The target is small ribosomal subunit protein uS9.

Target sequence: MDYVITTGKRKTAVARAVVKKGKGIITINGTPAELYPVEVLRNKILEPVKLAEDKAKGIDVTVKVKGGGVTGQADASRTAIARGIVKFLQDNELENLFRQYDRTLIVNDVRIKLPKKPGGRGARAKKQKSYR

Starting nanobody, numbered sequentially rather than by an antibody scheme: QVQLVESGGGSVQAGGSLRLSCAASGVISGIFFMGWFRQAPGKQREFVAAIDLEDDTTYYADSVKGRFTITRDNAKNTMYLQMDSLKPEDTAVYYCNALSQDSNGNLRQYWGQGTQVTVSS

Modelled complex:
């Protein structure tokens, strides 16, 4: 397969990534990701690329993102990139690494879903449960 | 909500050429990727060629590289497939395909009705 297309979403921000064989060039809305102006957001967007190390050097990723705010767009872009890298490389070891690092790299943010039965009381002190 | 209309199919002798067209209409502002697939009788639909409408990057199946060329005309919202050096193995129904992303971030896929290409020995 010469390319893959993946998506990412955070709140109202939506992103897509086109991943192909290339030279390690990553762009967000036409701008190289390394030139993204806010360092914290730049580092977040590049997390999947950095975690992939040498495996990312042979691919290009083109991201288009719209909607939401700048933090939401960074999150959506990050997820689209991470999904794209895993899908293009067909790399289960890298997918496991991404999940161990931060589940939201691969899986849409599920905090909007109700993870437990409604108890009518959000303020009661209960033991934290593992996310699943 | 997006309509794709193929044209240009027909019959040709091996070694000949055909040019397929795909005109897009309707709500087309979100389309970012277009391509061609084909299906021979009794076989699965297979990828032929695609073009990324953002930067004009093109993709080809190995079986058609060097013989087929995908292009587009932005002013007419039309994509073309120039098919040269046609072989009997290229005989199939050719389908235009388009991808868009809606406001919820979901990918949508659209297909044309197909155009028959027949290549005789």
């Amino acid at each position: 397969m010469d390319y893959v297309i993946t998506t990412g979403k955070r709140k109202t921000a939506v992103a897509r990534a086109v991943v192909k064989k290339g030279k390690g060039i990553i762009t967000i809305n036409g701008t190289p990701a390394e030139l993204y102006p806010v360092e914290v957001l730049r580092n977040k967007i590049l997390e999947p690329v950095k975690l992939a190390e040498d495996k990312a050097k042979g691919i290009d990723v083109t991201v288009k993102v719209k909607g939401g705010g700048v933090t939401g767009q960074a999150d959506a872009s990050r997820t689209a990139i991470a999904r794209g890298i895993v899908k293009f490389l067909q790399d289960n070891e890298l997918e496991n690494l991404f999940r161990q690092y931060d589940r939201t790299l691969i899986v849409n943010d599920v905090r909007i879903k109700l993870p437990k039965k409604p108890g009518g009381r959000g303020a009661r002190a209960k033991k934290q449960k593992s996310y699943r | 909500q997006v309509q794709l209309v193929e044209s240009g199919g027909g019959s040709v002798q091996a070694g000949g050429s055909l040019r397929l067209s795909c005109a897009a209409s309707g709500v087309i502002s979100g389309i970012f990727f277009m391509g061609w697939f084909r299906q021979a009788p009794g076989k699965q639909r297979e990828f032929v060629a695609a073009i990324d409408l953002e930067d004009d990057t093109t993709y080809y199946a190995d079986s058609v590289k060097g013989r087929f060329t995908i292009t587009r005309d932005n002013a007419k919202n039309t994509m073309y497939l120039q098919m040269d050096s046609l072989k009997p193995e290229d005989t199939a129904v050719y389908y235009c395909n388009a991808l868009s992303q809606d406001s919820n971030g979901n990918l949508r896929q659209y297909w044309g009705q197909g155009t028959q290409v027949t290549v005789s020995s």

Every structure and effect described here comes from a computed model of the complex, and none has been measured.

The first mutant is E54R, in the binder's CDR2, where the glutamate forms salt bridges with the target's R16 and K64. According to the prediction, E54R makes the binder far worse at holding the target. No reliable pose emerges, probably because a positive charge now faces two positive side chains. The starting sequence remains the working design.

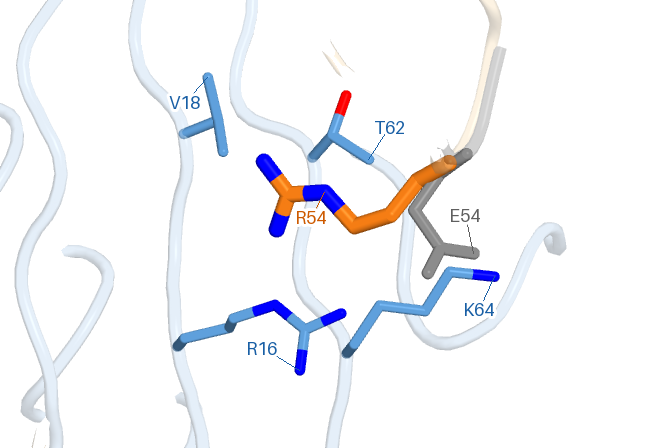
E54R laid onto the earlier pose, with the old side chain in gray, the new one in orange, and target residues R16, V18, T62 and K64 in blue. These views use one predicted model apiece and draw its polar contacts as dashes; only those that persist from model to model count as bonds in the text.

In F33E+N104D, the CDR1 residue F33 starts out packed against the target's Y3 and I5, while N104 in CDR3 only grazes the target's K9 and V14. Predicted binding after the pair is much weaker, and the model cannot place the binder with confidence. A charge on a nonpolar patch is the likelier culprit, though the two effects cannot be separated.

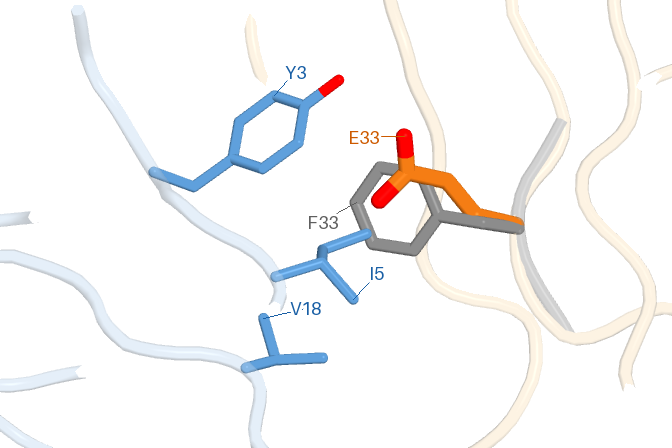
F33E laid onto the earlier pose, with the target's Y3, I5 and V18.

Y59M replaces a CDR2 tyrosine that rests on the target's D2, Y3 and K20. For this variant, the computed strength of binding shrinks sharply, and the pose becomes uncertain. A flexible methionine presumably cannot supply the broad, flat surface of the ring.

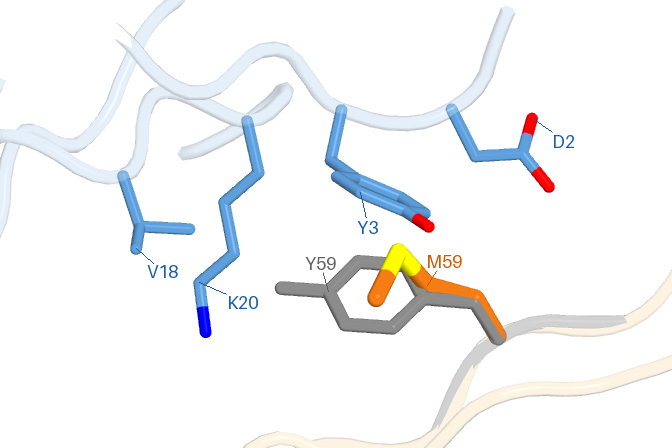
Y59M laid onto the earlier pose, with the target's D2, Y3, V18 and K20.

F33V returns to the phenylalanine over the target's Y3 and I5, this time alone. Modelled binding strength seems far lower than for the working design, with no dependable pose. Valine is still hydrophobic, so the position appears to need the size or shape of the ring as well.

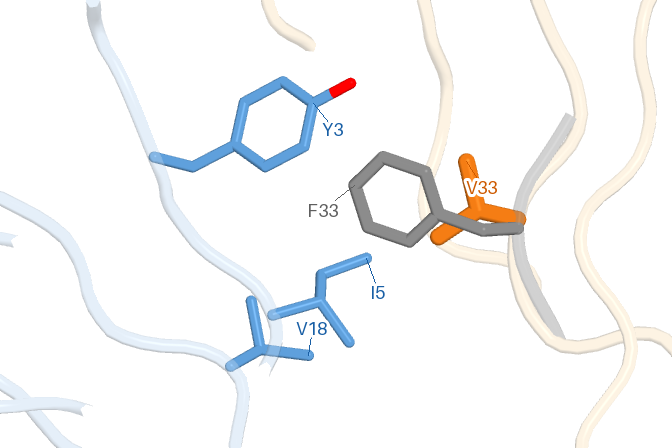
F33V laid onto the earlier pose, with the target's Y3, I5 and V18.

E54D shortens by one carbon the acid that pairs with the target's R16 and K64. According to the prediction, it makes the binder better at holding the target, and it enters the working design. The pose shifts, and D54 keeps the salt bridge to R16 while packing against K64. A shorter side chain has less freedom to lose on binding, which may help.

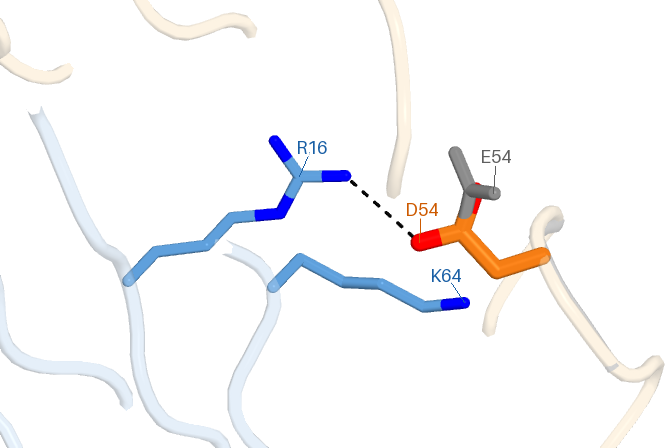
E54D, with the old binder laid onto the new pose beside the target's R16 and K64.

Q109E adds a negative charge in CDR3, where the glutamine only brushes the target's A125. Binding after Q109E is predicted to be stronger, so the mutation is kept. The pose moves again, yet E109 makes no lasting contact with the target. Long-range attraction to this basic protein is possible, but the contacts do not explain the gain.

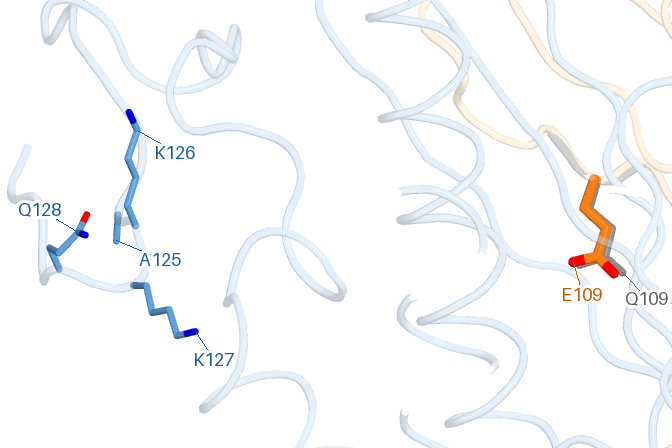
Q109E with the target's A125, K126, K127 and Q128.

T57D+L107D introduces two acids. T57 in CDR2 now has only a marginal contact with the target's K20, and L107 in CDR3 packs on the target's T7. For this variant, the expected strength of binding falls steeply, and no trustworthy pose is found. Losing the leucine's packing may be responsible, though either mutation could be. Added negative charge is evidently no general recipe.

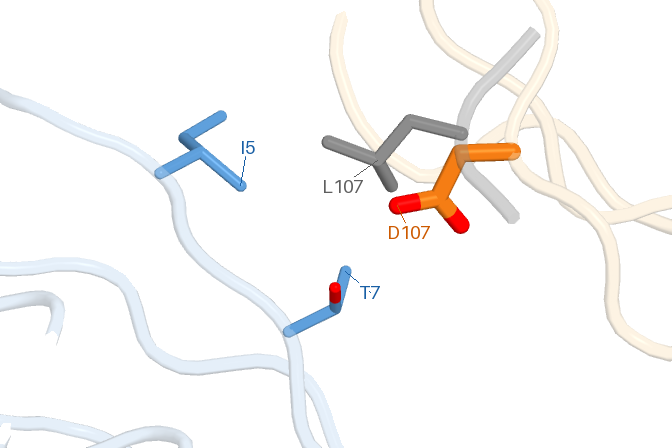
L107D laid onto the earlier pose, with the target's I5 and T7.

D55Y+Q101L changes both CDR2 and CDR3. D55 has no stable contact with the target, whereas Q101 hydrogen bonds to the target's R16 and the backbone of its A15. Predicted binding strength seems higher than for the working design, and both mutations are carried forward.

In a shifted pose, Y55 packs on the target's T62, and L101 on its T7, V14 and R16. Elsewhere, the binder's D52 gains a salt bridge to R16, D54 turns its packing on K64 into a salt bridge, and framework residue F47 reaches the target's D2. Leucine may suit the carbon-rich surface here while leaving the charged tip of R16 to the acids, but neither mutation can take the credit alone.

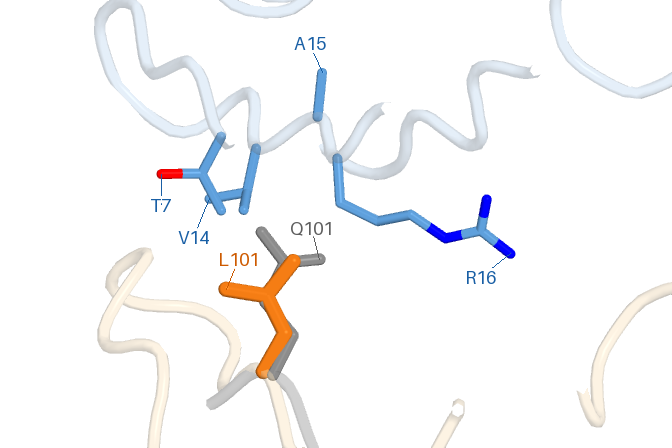
Q101L with the target's T7, V14, A15 and R16.

D54E+L101F enlarges two binder residues: the aspartate bridging the target's R16 and K64, and the leucine on its T7, V14 and R16. According to the prediction, the pair makes the binder much worse at holding the target. The model settles on no convincing pose. Both positions adjoin R16, so crowding there is plausible, from either side or both.

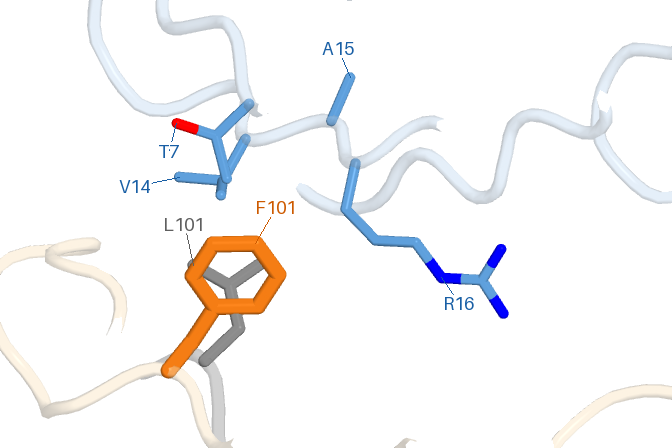
L101F laid onto the earlier pose, with the target's T7, V14, A15 and R16.

D54T puts a small, neutral, polar residue in place of the acid paired with the target's R16 and K64. Computed binding after D54T is far weaker, and the binder's placement becomes unreliable. Threonine can hydrogen bond but cannot form a salt bridge. Together with E54R, this suggests that the site needs a negative charge.

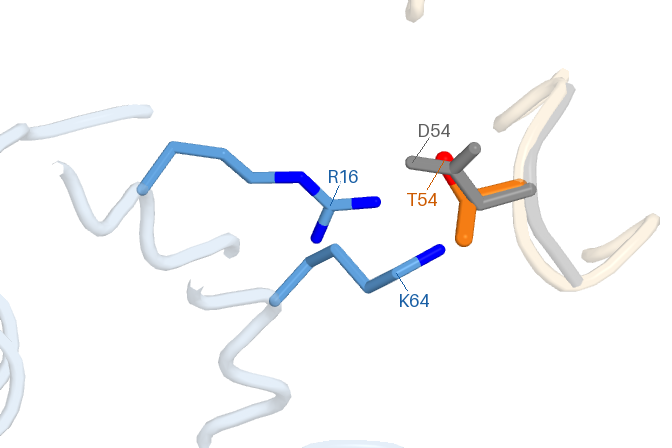
D54T laid onto the earlier pose, with the target's R16 and K64.

L101W brings the largest side chain to the spot where leucine meets the target's T7, V14 and R16. For this variant, the predicted strength of binding drops heavily, again without a credible pose. The rigid indole is probably too big for the space, which would also fit the result for the mutant containing L101F.

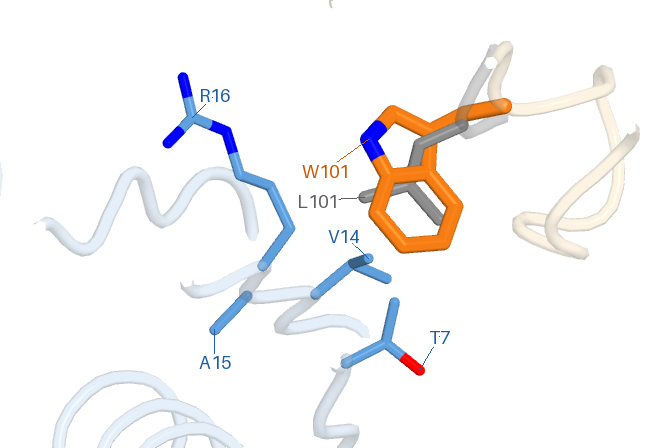
L101W laid onto the earlier pose, with the target's T7, V14, A15 and R16.

In D56G+L99H, D56 of CDR2 has no persistent target contact, and L99 of CDR3 just reaches the target's I5. Modelled binding strength seems higher than for the working design, which takes on both mutations.

H99 packs on I5, while G56 still makes no steady contact. The binder's L107 also reaches I5, its Y55 gains packing on the target's N29 and K64, and its D62 no longer sits near the like-charged target D2. Glycine may let CDR2 settle while histidine fills out the surface around I5, although their shares are unknown.

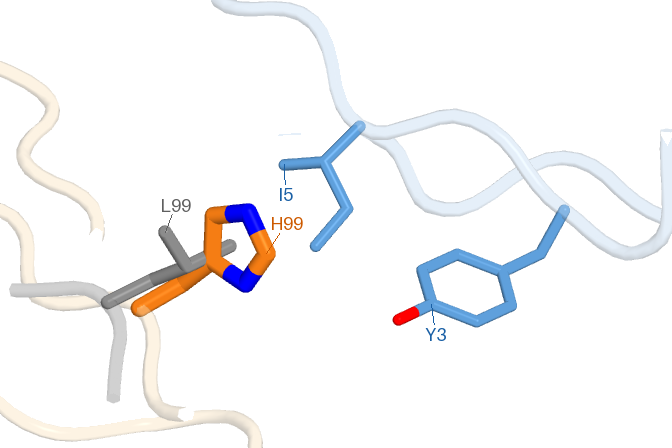
L99H with the target's Y3 and I5.

Y55D+N104G removes a tyrosine that packs on the target's N29, T62 and K64 and hydrogen bonds to the backbone of its V63. It also trims N104, whose backbone hydrogen bonds to the target's K9. According to the prediction, these mutations leave the binder far worse at holding the target.

D55 forms a salt bridge with K64, but D54 loses its own, and L101 comes away from R16. G104 hardly meets K9, which now hydrogen bonds to the binder's N106. Handing K64 from one acid to another probably cannot repay the lost ring, though the glycine may contribute too.

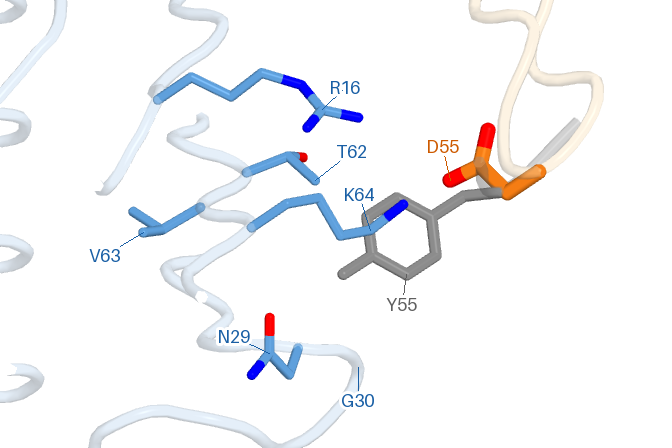
Y55D with the target's R16, N29, G30, T62, V63 and K64.

F32Y+N97H adds a hydroxyl to the CDR1 ring lying on the target's I5 and R16, and replaces a CDR3 asparagine that skims the target's Y3. Binding after these mutations is expected to be much weaker. Both new residues keep the old contacts, and the only loss is the packing of the binder's L107 on I5. That hardly explains so large a drop, and the blame cannot be assigned.

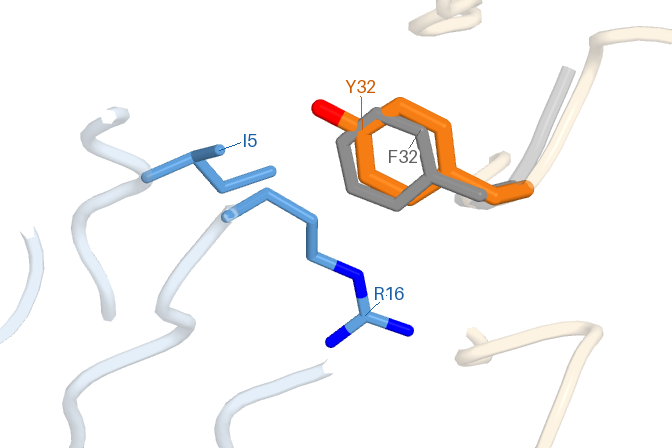
F32Y with the target's I5 and R16.

D54E, now on its own, lengthens the acid that bridges the target's R16 and K64. For this variant, the computed strength of binding shrinks. E54 packs and pairs with K64 but loses R16, and the binder's Y55 loses its packing on K64. Glutamate reached both partners in the starting design, so the problem is probably its fit among the present neighbours. Aspartate comes out ahead in both settings.

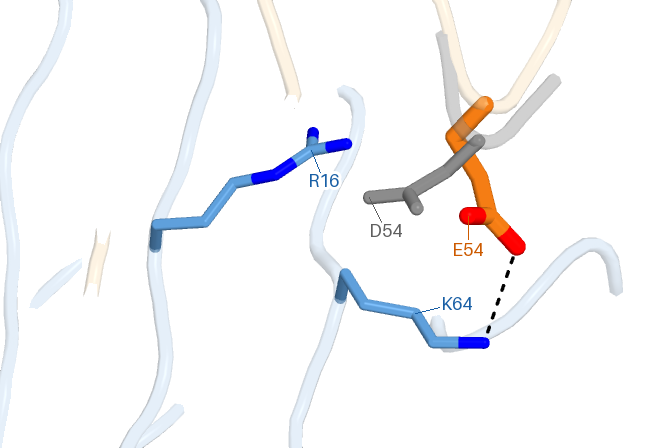
D54E with the target's R16 and K64.

F33V+H99M alters two binder residues that share the target's I5, with F33 also covering the target's Y3 and V18. Predicted binding strength seems far lower than for the working design, and no pose can be trusted. F33V alone had the same effect earlier, so it may be enough here, and little can be concluded about methionine at 99.

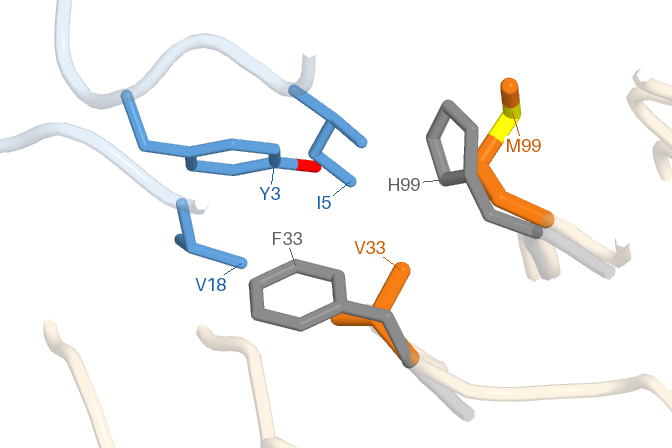
F33V+H99M laid onto the earlier pose, with the target's Y3, I5 and V18.

L107R places a long, positive side chain where leucine packs on the target's I5 and T7. According to the prediction, it makes the binder worse at holding the target. The arginine keeps both contacts, presumably through its carbon chain, but its charge lies close to the target's K87. Repulsion is the likely cost.

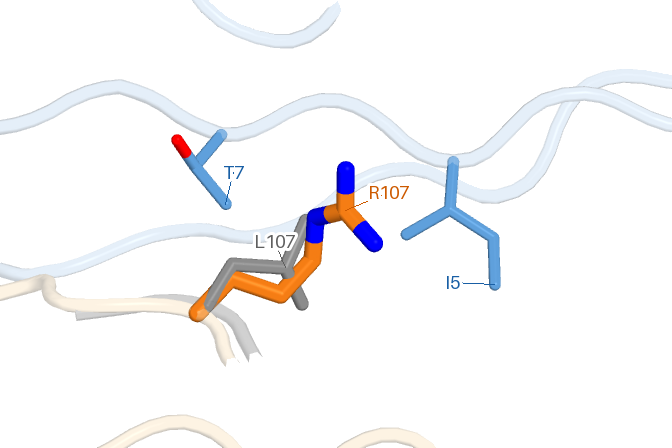
L107R with the target's I5 and T7.

S103V swaps a CDR3 serine at the fringe of the target's V14 for a nonpolar residue. Modelled binding after S103V is about the same, and the working design keeps its serine. Valine makes the same glancing contact, so it probably buries little extra surface.

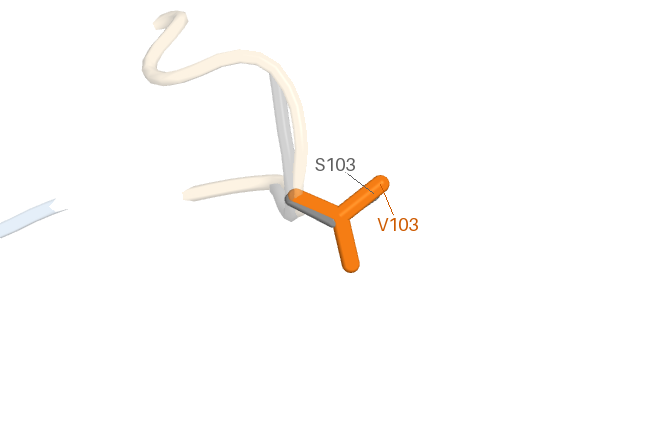
S103V, with no target residue close enough to be drawn.

The best design overall carries E54D+D55Y+D56G+L99H+Q101L+Q109E. It has a confidently modelled interface and is predicted to bind far better than the start.

Final sequence: QVQLVESGGGSVQAGGSLRLSCAASGVISGIFFMGWFRQAPGKQREFVAAIDLDYGTTYYADSVKGRFTITRDNAKNTMYLQMDSLKPEDTAVYYCNAHSLDSNGNLREYWGQGTQVTVSS

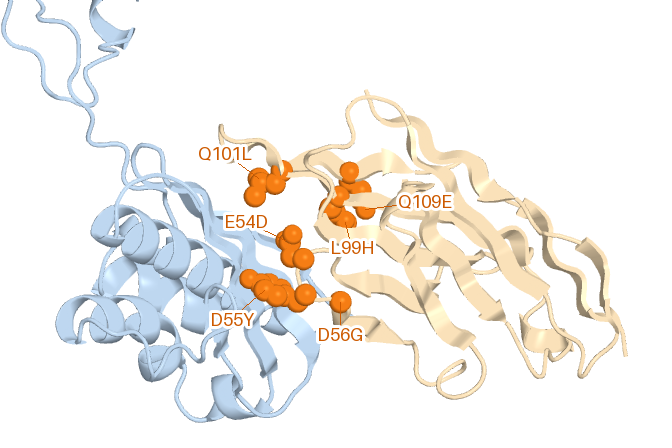
The final complex, with the target in pale blue, the binder in pale orange, and side chains that differ from the start as orange spheres.

The predictions favor a binder that covers the target's exposed strands with rings and nonpolar side chains, and places acids precisely at the target's R16 and K64. Binder position 54 does best as aspartate, with D52 also pairing with R16. Beside them, Y55 covers the target's N29, T62 and K64. The target's Y3, I5, V18 and K20 favor broad packing, supplied between them by the binder's F32, F33, F47, Y59, H99 and L107, with the clearest evidence for rings at 33 and 59. Against the target's V14 and R16, position 101 suits a medium-sized nonpolar residue such as leucine. G56 and E109 belong to the favored design without steady contacts of their own.

The predictions disfavor a neutral, positive or longer side chain at binder position 54, loss of the ring at 33 or 59, tryptophan at 101, and a positive charge at 107 near the target's K87. Acids at the packing positions 33, 55 and 107 also look unpromising, though each replaced its residue alongside another mutation.